# Fitting an antibody to a YugN-like protein

The target is a YugN-like family protein from Bacillaceae. Its site combines two helical stretches, neighbouring strands, a short loop and the C-terminal tail, mixing acidic side chains with hydrophobic ones.

Target sequence: MKFKENKLEGVIIEFQVLEEIMNESGFDYQFDYERVTFDYKMIDEVKNDTYYFRIPAHVEQGEIPKAGSTVRMMVPYVGKHYYPHGIEYDEEFPTRVLDKCAQKLNLVQGKIEAEKQD

The starting antibody Fv: VH: QVQLVQSGAEVKKPGSSVKVSCKASGGIISNLAISWVRQAPGQGLEWMGWIIPFYDTTNYAQKFQGRVIITADESSNTAYMELNSLKSEDTAVYYCAKNGRGWRGSGSGRSPTRMYIWGQGTMVTVSS VL: DIVLTQTPLSLPVSLGDQASISCRSSQSLLGSNGYSRLHWYLQKPGQSPKLLIYKVSFQFSGVPDRFSGSGSGTDFTLKISRVEAEDLGVYFCSQDTLNGPTTFGAGTKLELK

A model of the two together, with the target as the first chain:
């Protein structure tokens, strides 16, 4: 499921600044070629379900994770992990999962806007 | 997680200089922004300046302009603060601290903000 | 330079009390993005300062939820909902607007009655 209404998409930001914000907000990250994906893992231990709230970015300038590199942020999305088959994105998600994603999205958006320098 | 470890206490005479070191671990110094802050005994905090080693840029508080030199050495992963022409009123604990950094539209944010990782402090005593 | 005035300078409390510390700026700290560049630090005896709250109301990682910040422009407040022994020490507000040096308030000592 994509979060099409967001304030992140198209933001160009230095990777080191974004990494600090995302880490402080409880996200981990991984690289895939010229992309970085920030992951927030959510586990329902009662049902043994795993969800990932993901915020992708693509290299804009330089080379991640090197100092001075920049990334362009992309549309956030959530998926459910079906072990061992992978992650599914095109389904209905529990309200508690979507509410947590919205809370994290709002937190990250607020922190990114607060660190903007004119 | 980044940690900052400072050099030991120093006793100096008026008119001399001091150079305090701030070694980073768990991170690379060129990726950081580092401020120096001092605190005289029983008093508040006073910001002295910052460095962003990757951009080789420094900014000094006007009070210290001409007396303070802030540097970084990537090979030793260490920042330094040198204060010249010492006076008795320079007696203080000197802290290094890692700043947050901001961002700008199509450019990089270069102005450091809040200090969220602090060294343990270095006592510098200036006495005759 | 921007002057930050903290009140009170000394705040005696009992454990479990609510505490409130004020910081007033000589100039607006409001940026064009609508955020004020005002931060709160705690310094315990013999320790380095530690960041608690930044940009008025953002909690730094690992800071207990009993700490909250509010305000905008020139008037700011740090609140502690239930004071614990580890909260004792000196609280500093600080600003880092882009138009001058970073400055600090004089501090507020939170101490037992």
């Amino acid at each position: 499921m994509k979060f099409k209404e967001n304030k992140l998409e198209g933001v160009i930001i230095e990777f080191q600044v974004l990494e600090e914000i995302m880490n402080e907000s409880g996200f981990d990250y991984q690289f895939d070629y010229e992309r970085v994906t920030f992951d927030y893992k959510m586990i329902d231990e009662v049902k043994n379900d795993t969800y990932y709230f993901r915020i992708p970015a693509h290299v804009e300038q330089g080379e991640i994770p090197k100092a001075g590199s920049t990334v362009r942020m992309m549309v956030p999305y959530v998926g459910k992990h079906y072990y061992p088959h992978g992650i599914e994105y095109d389904e209905e998600f529990p309200t508690r999962v979507l509410d947590k994603c919205a809370q994290k999205l709002n937190l990250v958006q607020g922190k990114i806007e607060a660190e903007k320098q004119d | 997680q980044v940690q900052l470890v400072q050099s030991g206490a120093e006793v100096k005479k008026p008119g001399s200089s001091v150079k305090v070191s701030c070694k980073a671990s768990g991170g690379i110094i060129s990726n950081l922004a580092i401020s120096w802050v001092r605190q005289a005994p029983g008093q508040g905090l006073e910001w002295m300046g910052w460095i962003i080693p990757f951009y080789d840029t420094t900014n000094y508080a006007q009070k210290f302009q001409g007396r303070v030199i802030i540097t970084a050495d990537e090979s030793s992963n260490t920042a330094y603060m040198e204060l010249n022409s010492l006076k008795s009123e320079d007696t203080a604990v000197y802290y290094c601290a890692k700043n947050g950094r901001g961002w700008r539209g199509s450019g990089s944010g270069r102005s450091p903000t809040r200090m969220y990782i602090w060294g343990q402090g270095t006592m510098v005593t200036v006495s005759s | 330079d921007i002057v930050l005035t903290q009140t009170p300078l000394s705040l005696p409390v009992s454990l479990g009390d609510q505490a409130s510390i004020s910081c007033r700026s000589s100039q607006s700290l409001l940026g064009s993005n609508g955020y004020s560049r005002l931060h709160w630090y705690l310094q315990k005896p013999g320790q380095s300062p530690k960041l608690l709250i930044y940009k008025v109301s953002f909690q730094f990682s690992g800071v207990p939820d009993r700490f909250s910040g509010s305000g905008s422009g020139t008037d700011f407040t740090l609140k502690i909902s239930r004071v614990e022994a580890e909260d004792l020490g000196v609280y500093f507000c600080s600003q880092d607007t882009l138009n001058g040096p970073t400055t600090f308030g004089a501090g507020t000592k939170l101490e037992l009655k």

Nothing here was measured at the bench: every structure and outcome is a computational prediction. Antibody residues carry H: for the heavy chain or L: for the light, numbered sequentially along each chain, while target residues have no prefix. Each trial built on the working design, the best one up to that point.

## Trial 1: W to Q at H:103, L to N at L:98

H:W103, in CDR-H3, packed against V11, I13, V17, I112, E115 and K116, and hydrogen-bonded to the backbone of I112, E115 and Q117. L:L98 only grazed Q117.

Following these mutations, the complex showed severely impaired predicted binding, and both were dropped. No reliable pose emerged. Glutamine probably covered the hydrophobic patch poorly, though the mutations were not tested separately.

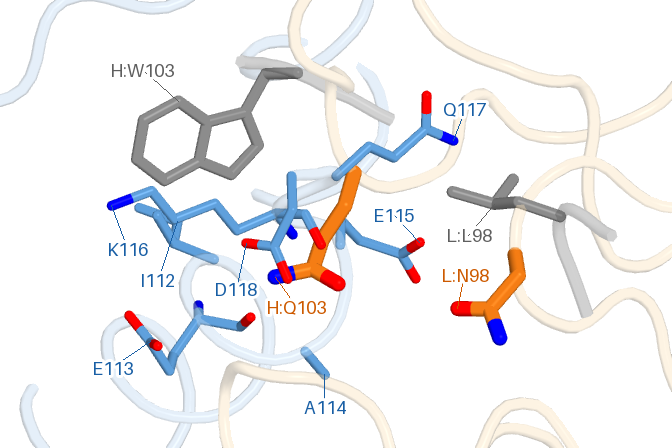
W to Q at H:103 and L to N at L:98 near I112 through D118, with the variant laid onto the earlier pose, old side chains gray, new ones orange and target residues blue. These views use one predicted model apiece and draw its polar contacts as dashes; the description keeps to bonds found in a majority of the models.

## Trial 2: F to S at H:54, W to Y at H:103

H:F54 rested on the loop residues A67 and G68, while H:W103 lay against the hydrophobic patch.

The resulting antibody was predicted to bind about as tightly as the working design, which stayed in place. H:S54 merely brushed A67. H:Y103 kept the tryptophan's contacts except V17, and H:R101 gained a hydrogen bond to Q16. Tyrosine apparently made a workable substitute, offering a flat ring and a hydrogen-bond donor.

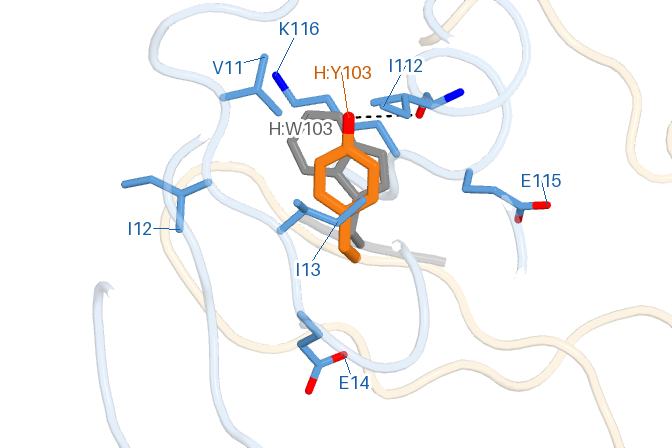
W to Y at H:103, with V11 through E14, I112, E115 and K116.

## Trial 3: R to G at H:101, R to K at H:114

Both arginines formed salt bridges, H:R101 with E14 and H:R114 with E115.

The variant's predicted affinity decreased sharply, and it was discarded. Its placement on the target was uncertain. Glycine removes a charge and loosens the loop, while lysine keeps the charge but has less reach than arginine. Either could have mattered.

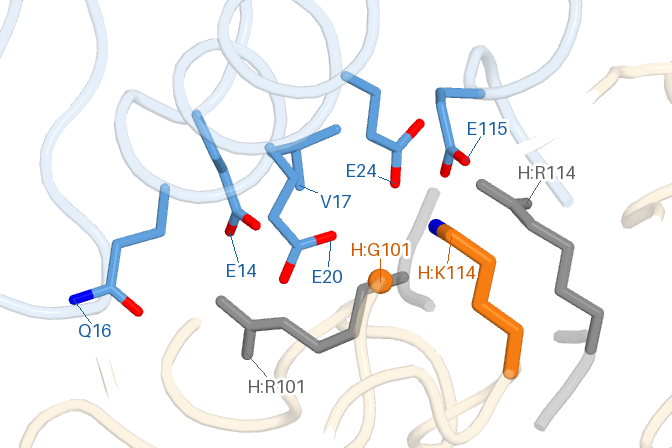
R to G at H:101 and R to K at H:114, with E14, Q16, V17, E20, E24 and E115.

## Trial 4: W to Y at H:103, Y to W at L:54

H:W103 still occupied the hydrophobic patch. The framework residue L:Y54 hydrogen-bonded to E24 and K111.

The pair seemed to enhance predicted affinity, and both mutations entered the working design. H:Y103 preserved the tryptophan's contacts, while L:W54 traded hydrogen bonds for packing on K111 and E115. Elsewhere, H:N31 reached A67 and L:Y35 gained a hydrogen bond to E113. The broader ring at L:54 may have suited the carbon-rich stems of those charged side chains, but its contribution was not isolated.

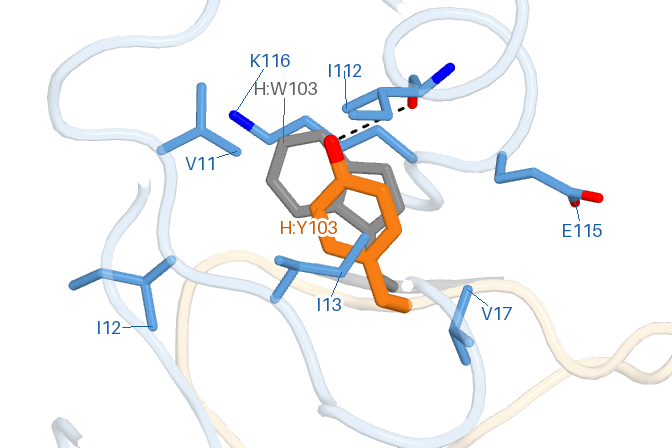
W to Y at H:103, with V11 through I13, V17, I112, E115 and K116.

## Trial 5: Y to K at H:55, Y to K at H:103, S to N at L:32

H:Y55 hydrogen-bonded to E14, H:Y103 covered the patch around I13 and I112, and L:S32 lightly touched D118.

After these mutations, modelled binding was much weaker, so none was kept. The antibody found no convincing pose. Lysine might seem suited to an acidic target, but at H:103 it would put a charge against hydrophobic residues, a plausible cause among the three.

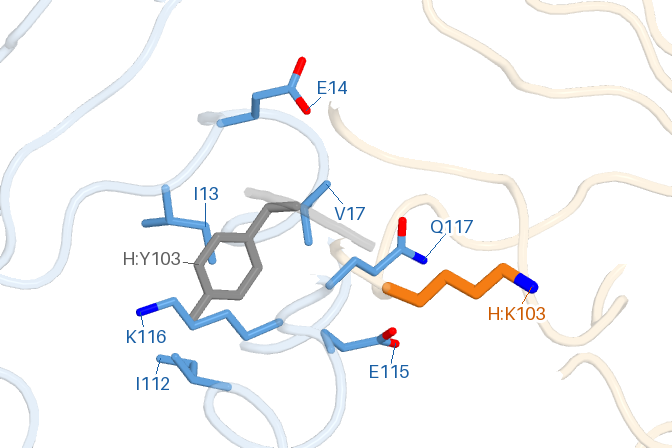
Y to K at H:103 near I13, V17, I112 and E115 through Q117, with the variant laid onto the earlier pose.

## Trial 6: Y to N at H:103

H:Y103 combined packing on the hydrophobic patch with hydrogen bonds to the target's backbone.

This single mutation gave a far looser predicted binder than the working design and was rejected. No dependable pose remained. Asparagine can donate hydrogen bonds but is small and polar, suggesting that this position needed the bulk of a ring. The glutamine and lysine variants fit that reading.

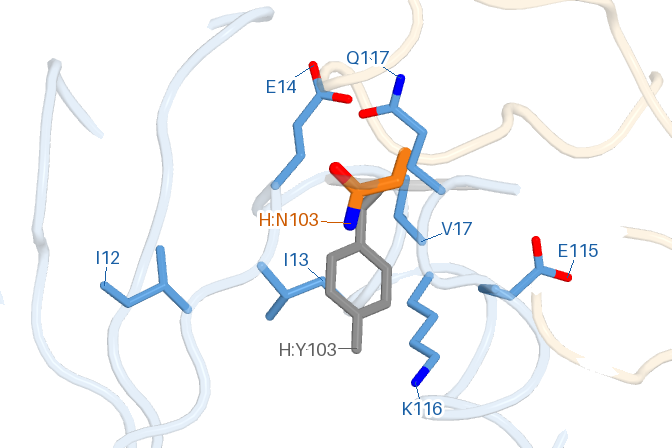
Y to N at H:103, with I12 through E14, V17 and E115 through Q117.

## Trial 7: Y to K at L:35, W to Y at L:54

L:Y35 lay against E113 and A114 and hydrogen-bonded to E113. L:W54 packed on K111 and E115.

The variant's computed affinity fell steeply, leaving the working design unchanged. Its pose could not be trusted. Since tyrosine at L:54 had supported a pose in the starting antibody, suspicion fell more on L:K35, which lacked a ring to lay against the helix.

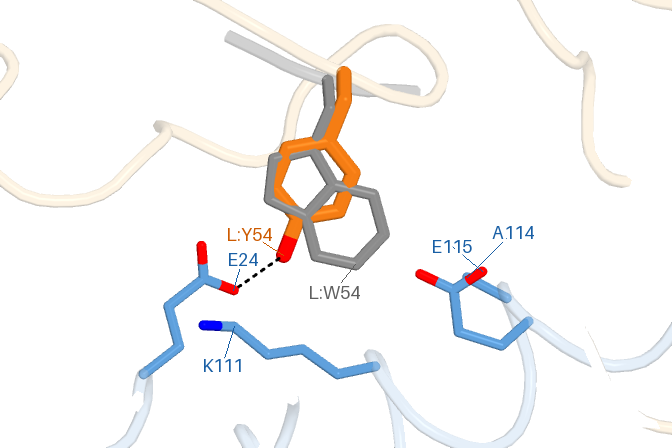
W to Y at L:54, with E24, K111, A114 and E115.

## Trial 8: N to S at H:31, F to S at L:60

H:N31 packed on Q16 and A67, and L:F60 on E24.

These mutations appeared to raise predicted affinity, and both were carried forward. Each serine only skimmed its former partners. H:R110 gained a backbone hydrogen bond to Q117, while H:Y55 lost its bond to E14. Smaller side chains may have let the antibody settle differently, but the contacts offered no clear explanation.

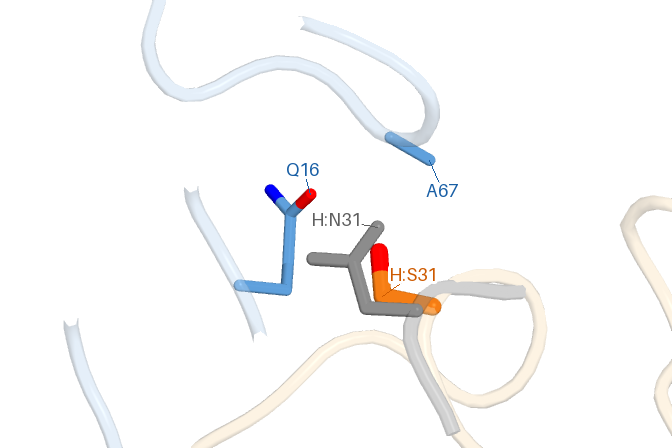
N to S at H:31, with Q16 and A67.

## Trial 9: S to R at H:31, Y to W at H:103, S to L at L:60

H:S31 made light contact with Q16 and A67, as did L:S60 with E24. H:Y103 sat on the hydrophobic patch.

With these mutations, the complex showed greatly impaired predicted binding, and they were set aside. Yet H:R31 packed on Q16 and A67, formed a salt bridge with E19, and hydrogen-bonded to Q16 and the P65 backbone. L:L60 packed on E24, and H:W103 matched the tyrosine's contacts. H:R110 lost its bond to Q117.

The contacts did not account for so large a drop. Tryptophan had fitted H:103 before, so added bulk at H:31 or L:60 was a tentative suspect.

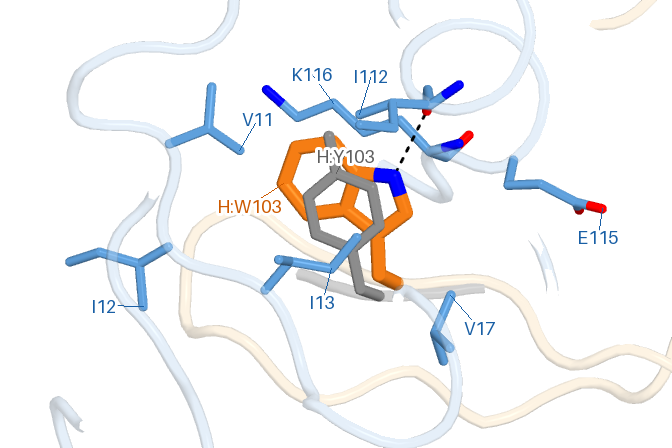
Y to W at H:103, with V11 through I13, V17, I112, E115 and K116.

## Trial 10: R to Y at H:101, S to D at H:111, F to Y at L:58

H:R101 formed a salt bridge with E14, and H:S111 made a backbone hydrogen bond to Q117. L:F58 packed on G110, K111 and A114.

This antibody was expected to bind far more loosely than the working design and went no further. It had no credible pose. As in trial 3, the arginine facing E14 was gone, but an aspartate near the acidic tail or an extra hydroxyl against the helix could also have hurt.

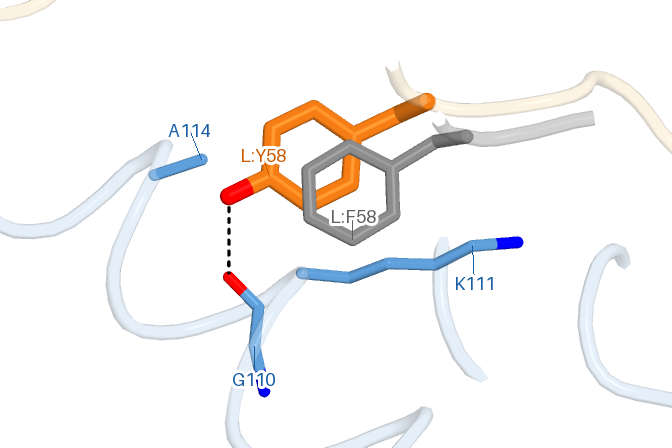
F to Y at L:58, with G110, K111 and A114.

## Trial 11: S to Y at L:32, Y to Q at L:35

L:S32 just reached D118, while L:Y35 packed on E113 and A114 and hydrogen-bonded to E113.

The variant's predicted affinity decreased greatly, and neither mutation was retained. L:Y32 still only grazed D118, and L:Q35 made no lasting contact. Although L:W54 picked up A114, L:N33 lost hydrogen bonds to the backbone of A114 and K116, and H:R110 lost its bond to Q117. Together with trial 7, this suggested that the L:35 ring helped seat CDR-L1, though it was never changed alone.

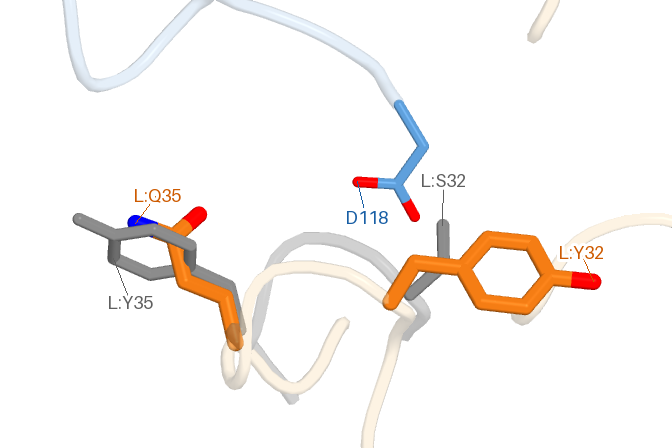
Y to Q at L:35 and S to Y at L:32 near D118, with the old antibody laid onto the new pose.

## Trial 12: G to A at H:100

H:G100, in CDR-H3, had only a glancing contact with E20.

The mutation seemed to enhance modelled affinity and joined the working design. H:A100 lightly touched E20 and E115, too little to explain the gain. Alanine restricts the backbone more than glycine, so it may have steadied the loop.

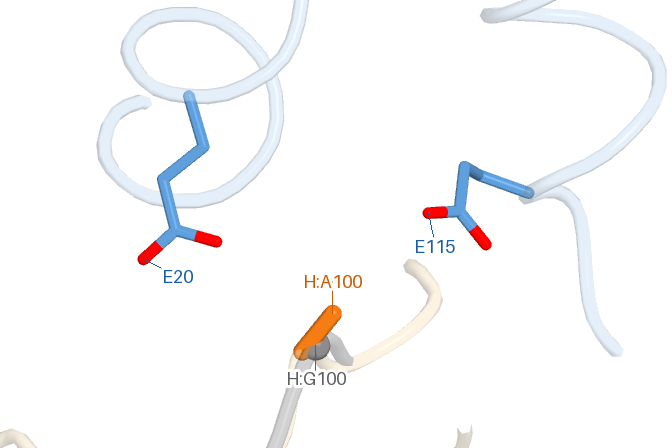
G to A at H:100, with E20 and E115.

## Trial 13: K to M at L:55

L:K55 packed on A114, hydrogen-bonded to its backbone and formed a salt bridge with E115.

Following this mutation, predicted binding was essentially unchanged, and the working design kept its lysine. L:M55 retained only the packing on A114, while H:R110 gained packing and a salt bridge with E14. Either that compensated, or the lysine's charge had contributed little.

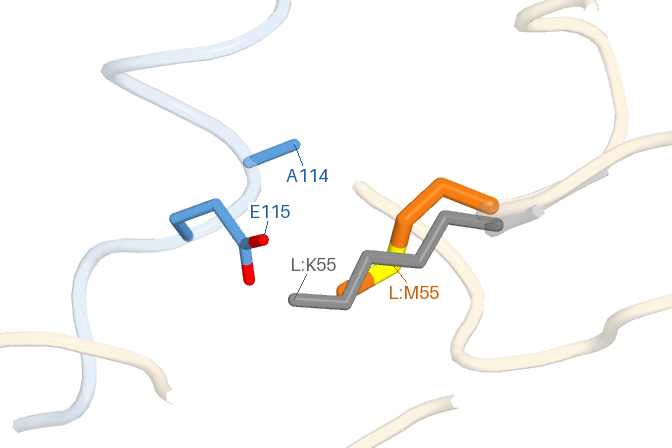
K to M at L:55, with A114 and E115.

## Trial 14: S to R at H:30, Y to R at H:116, K to M at L:55

Neither H:S30 nor H:Y116 held a steady contact, the tyrosine having lost its original hydrogen bond to E20. L:K55 engaged A114 and E115.

The resulting antibody was a tighter predicted binder than the working design, and all three mutations were kept. H:R116 formed a salt bridge with E20, H:R30 made no stable contact, and L:M55 packed on A114. L:Y35 also reached G110. Since methionine alone had been neutral, the new salt bridge was the likeliest reason, though unproven.

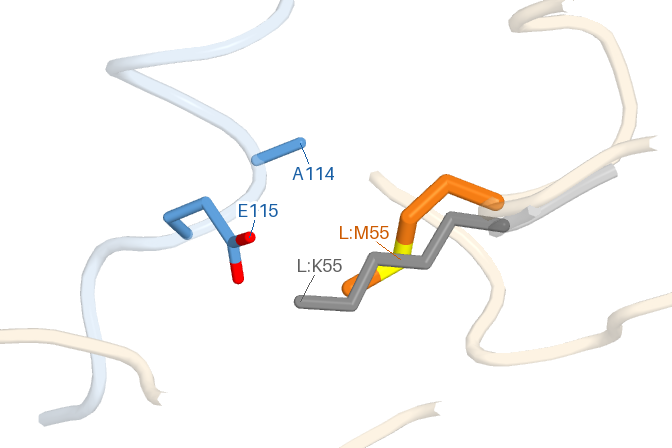
K to M at L:55, with A114 and E115.

## The final design

Trial 14 gave the best design overall, with a confidently modelled interface and far better predicted binding than the start. Its heavy chain carried H:R30, H:S31, H:A100, H:Y103 and H:R116, and its light chain L:W54, L:M55 and L:S60.

Final sequence: VH: QVQLVQSGAEVKKPGSSVKVSCKASGGIIRSLAISWVRQAPGQGLEWMGWIIPFYDTTNYAQKFQGRVIITADESSNTAYMELNSLKSEDTAVYYCAKNARGYRGSGSGRSPTRMRIWGQGTMVTVSS VL: DIVLTQTPLSLPVSLGDQASISCRSSQSLLGSNGYSRLHWYLQKPGQSPKLLIWMVSFQSSGVPDRFSGSGSGTDFTLKISRVEAEDLGVYFCSQDTLNGPTTFGAGTKLELK

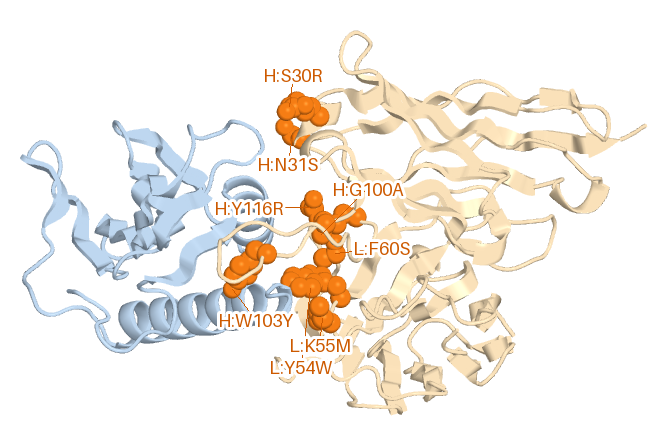
The whole final complex, with the target pale blue, the antibody pale orange and side chains that differ from the start as orange spheres.

## What this target wants

The predictions favored a large aromatic residue, tyrosine or tryptophan, at H:103, covering V11, I13 and I112 while bonding to the nearby backbone. Around it, they favored positive charges facing glutamates: H:R101 at E14, H:K98 and H:R116 at E20, and H:R114 at E115.

Along the helix from G110 to E115, the preferred designs placed rings at L:35, L:54 and L:58, with L:N33 bonding to the backbone. L:55 accepted lysine or methionine. Small residues did well at H:31 and L:60, and alanine beat glycine at H:100.

The clearest thing to avoid was a polar, non-aromatic side chain at H:103. Replacing H:R101 or L:Y35, or enlarging H:31 and L:60, also accompanied large predicted losses, though always alongside other mutations.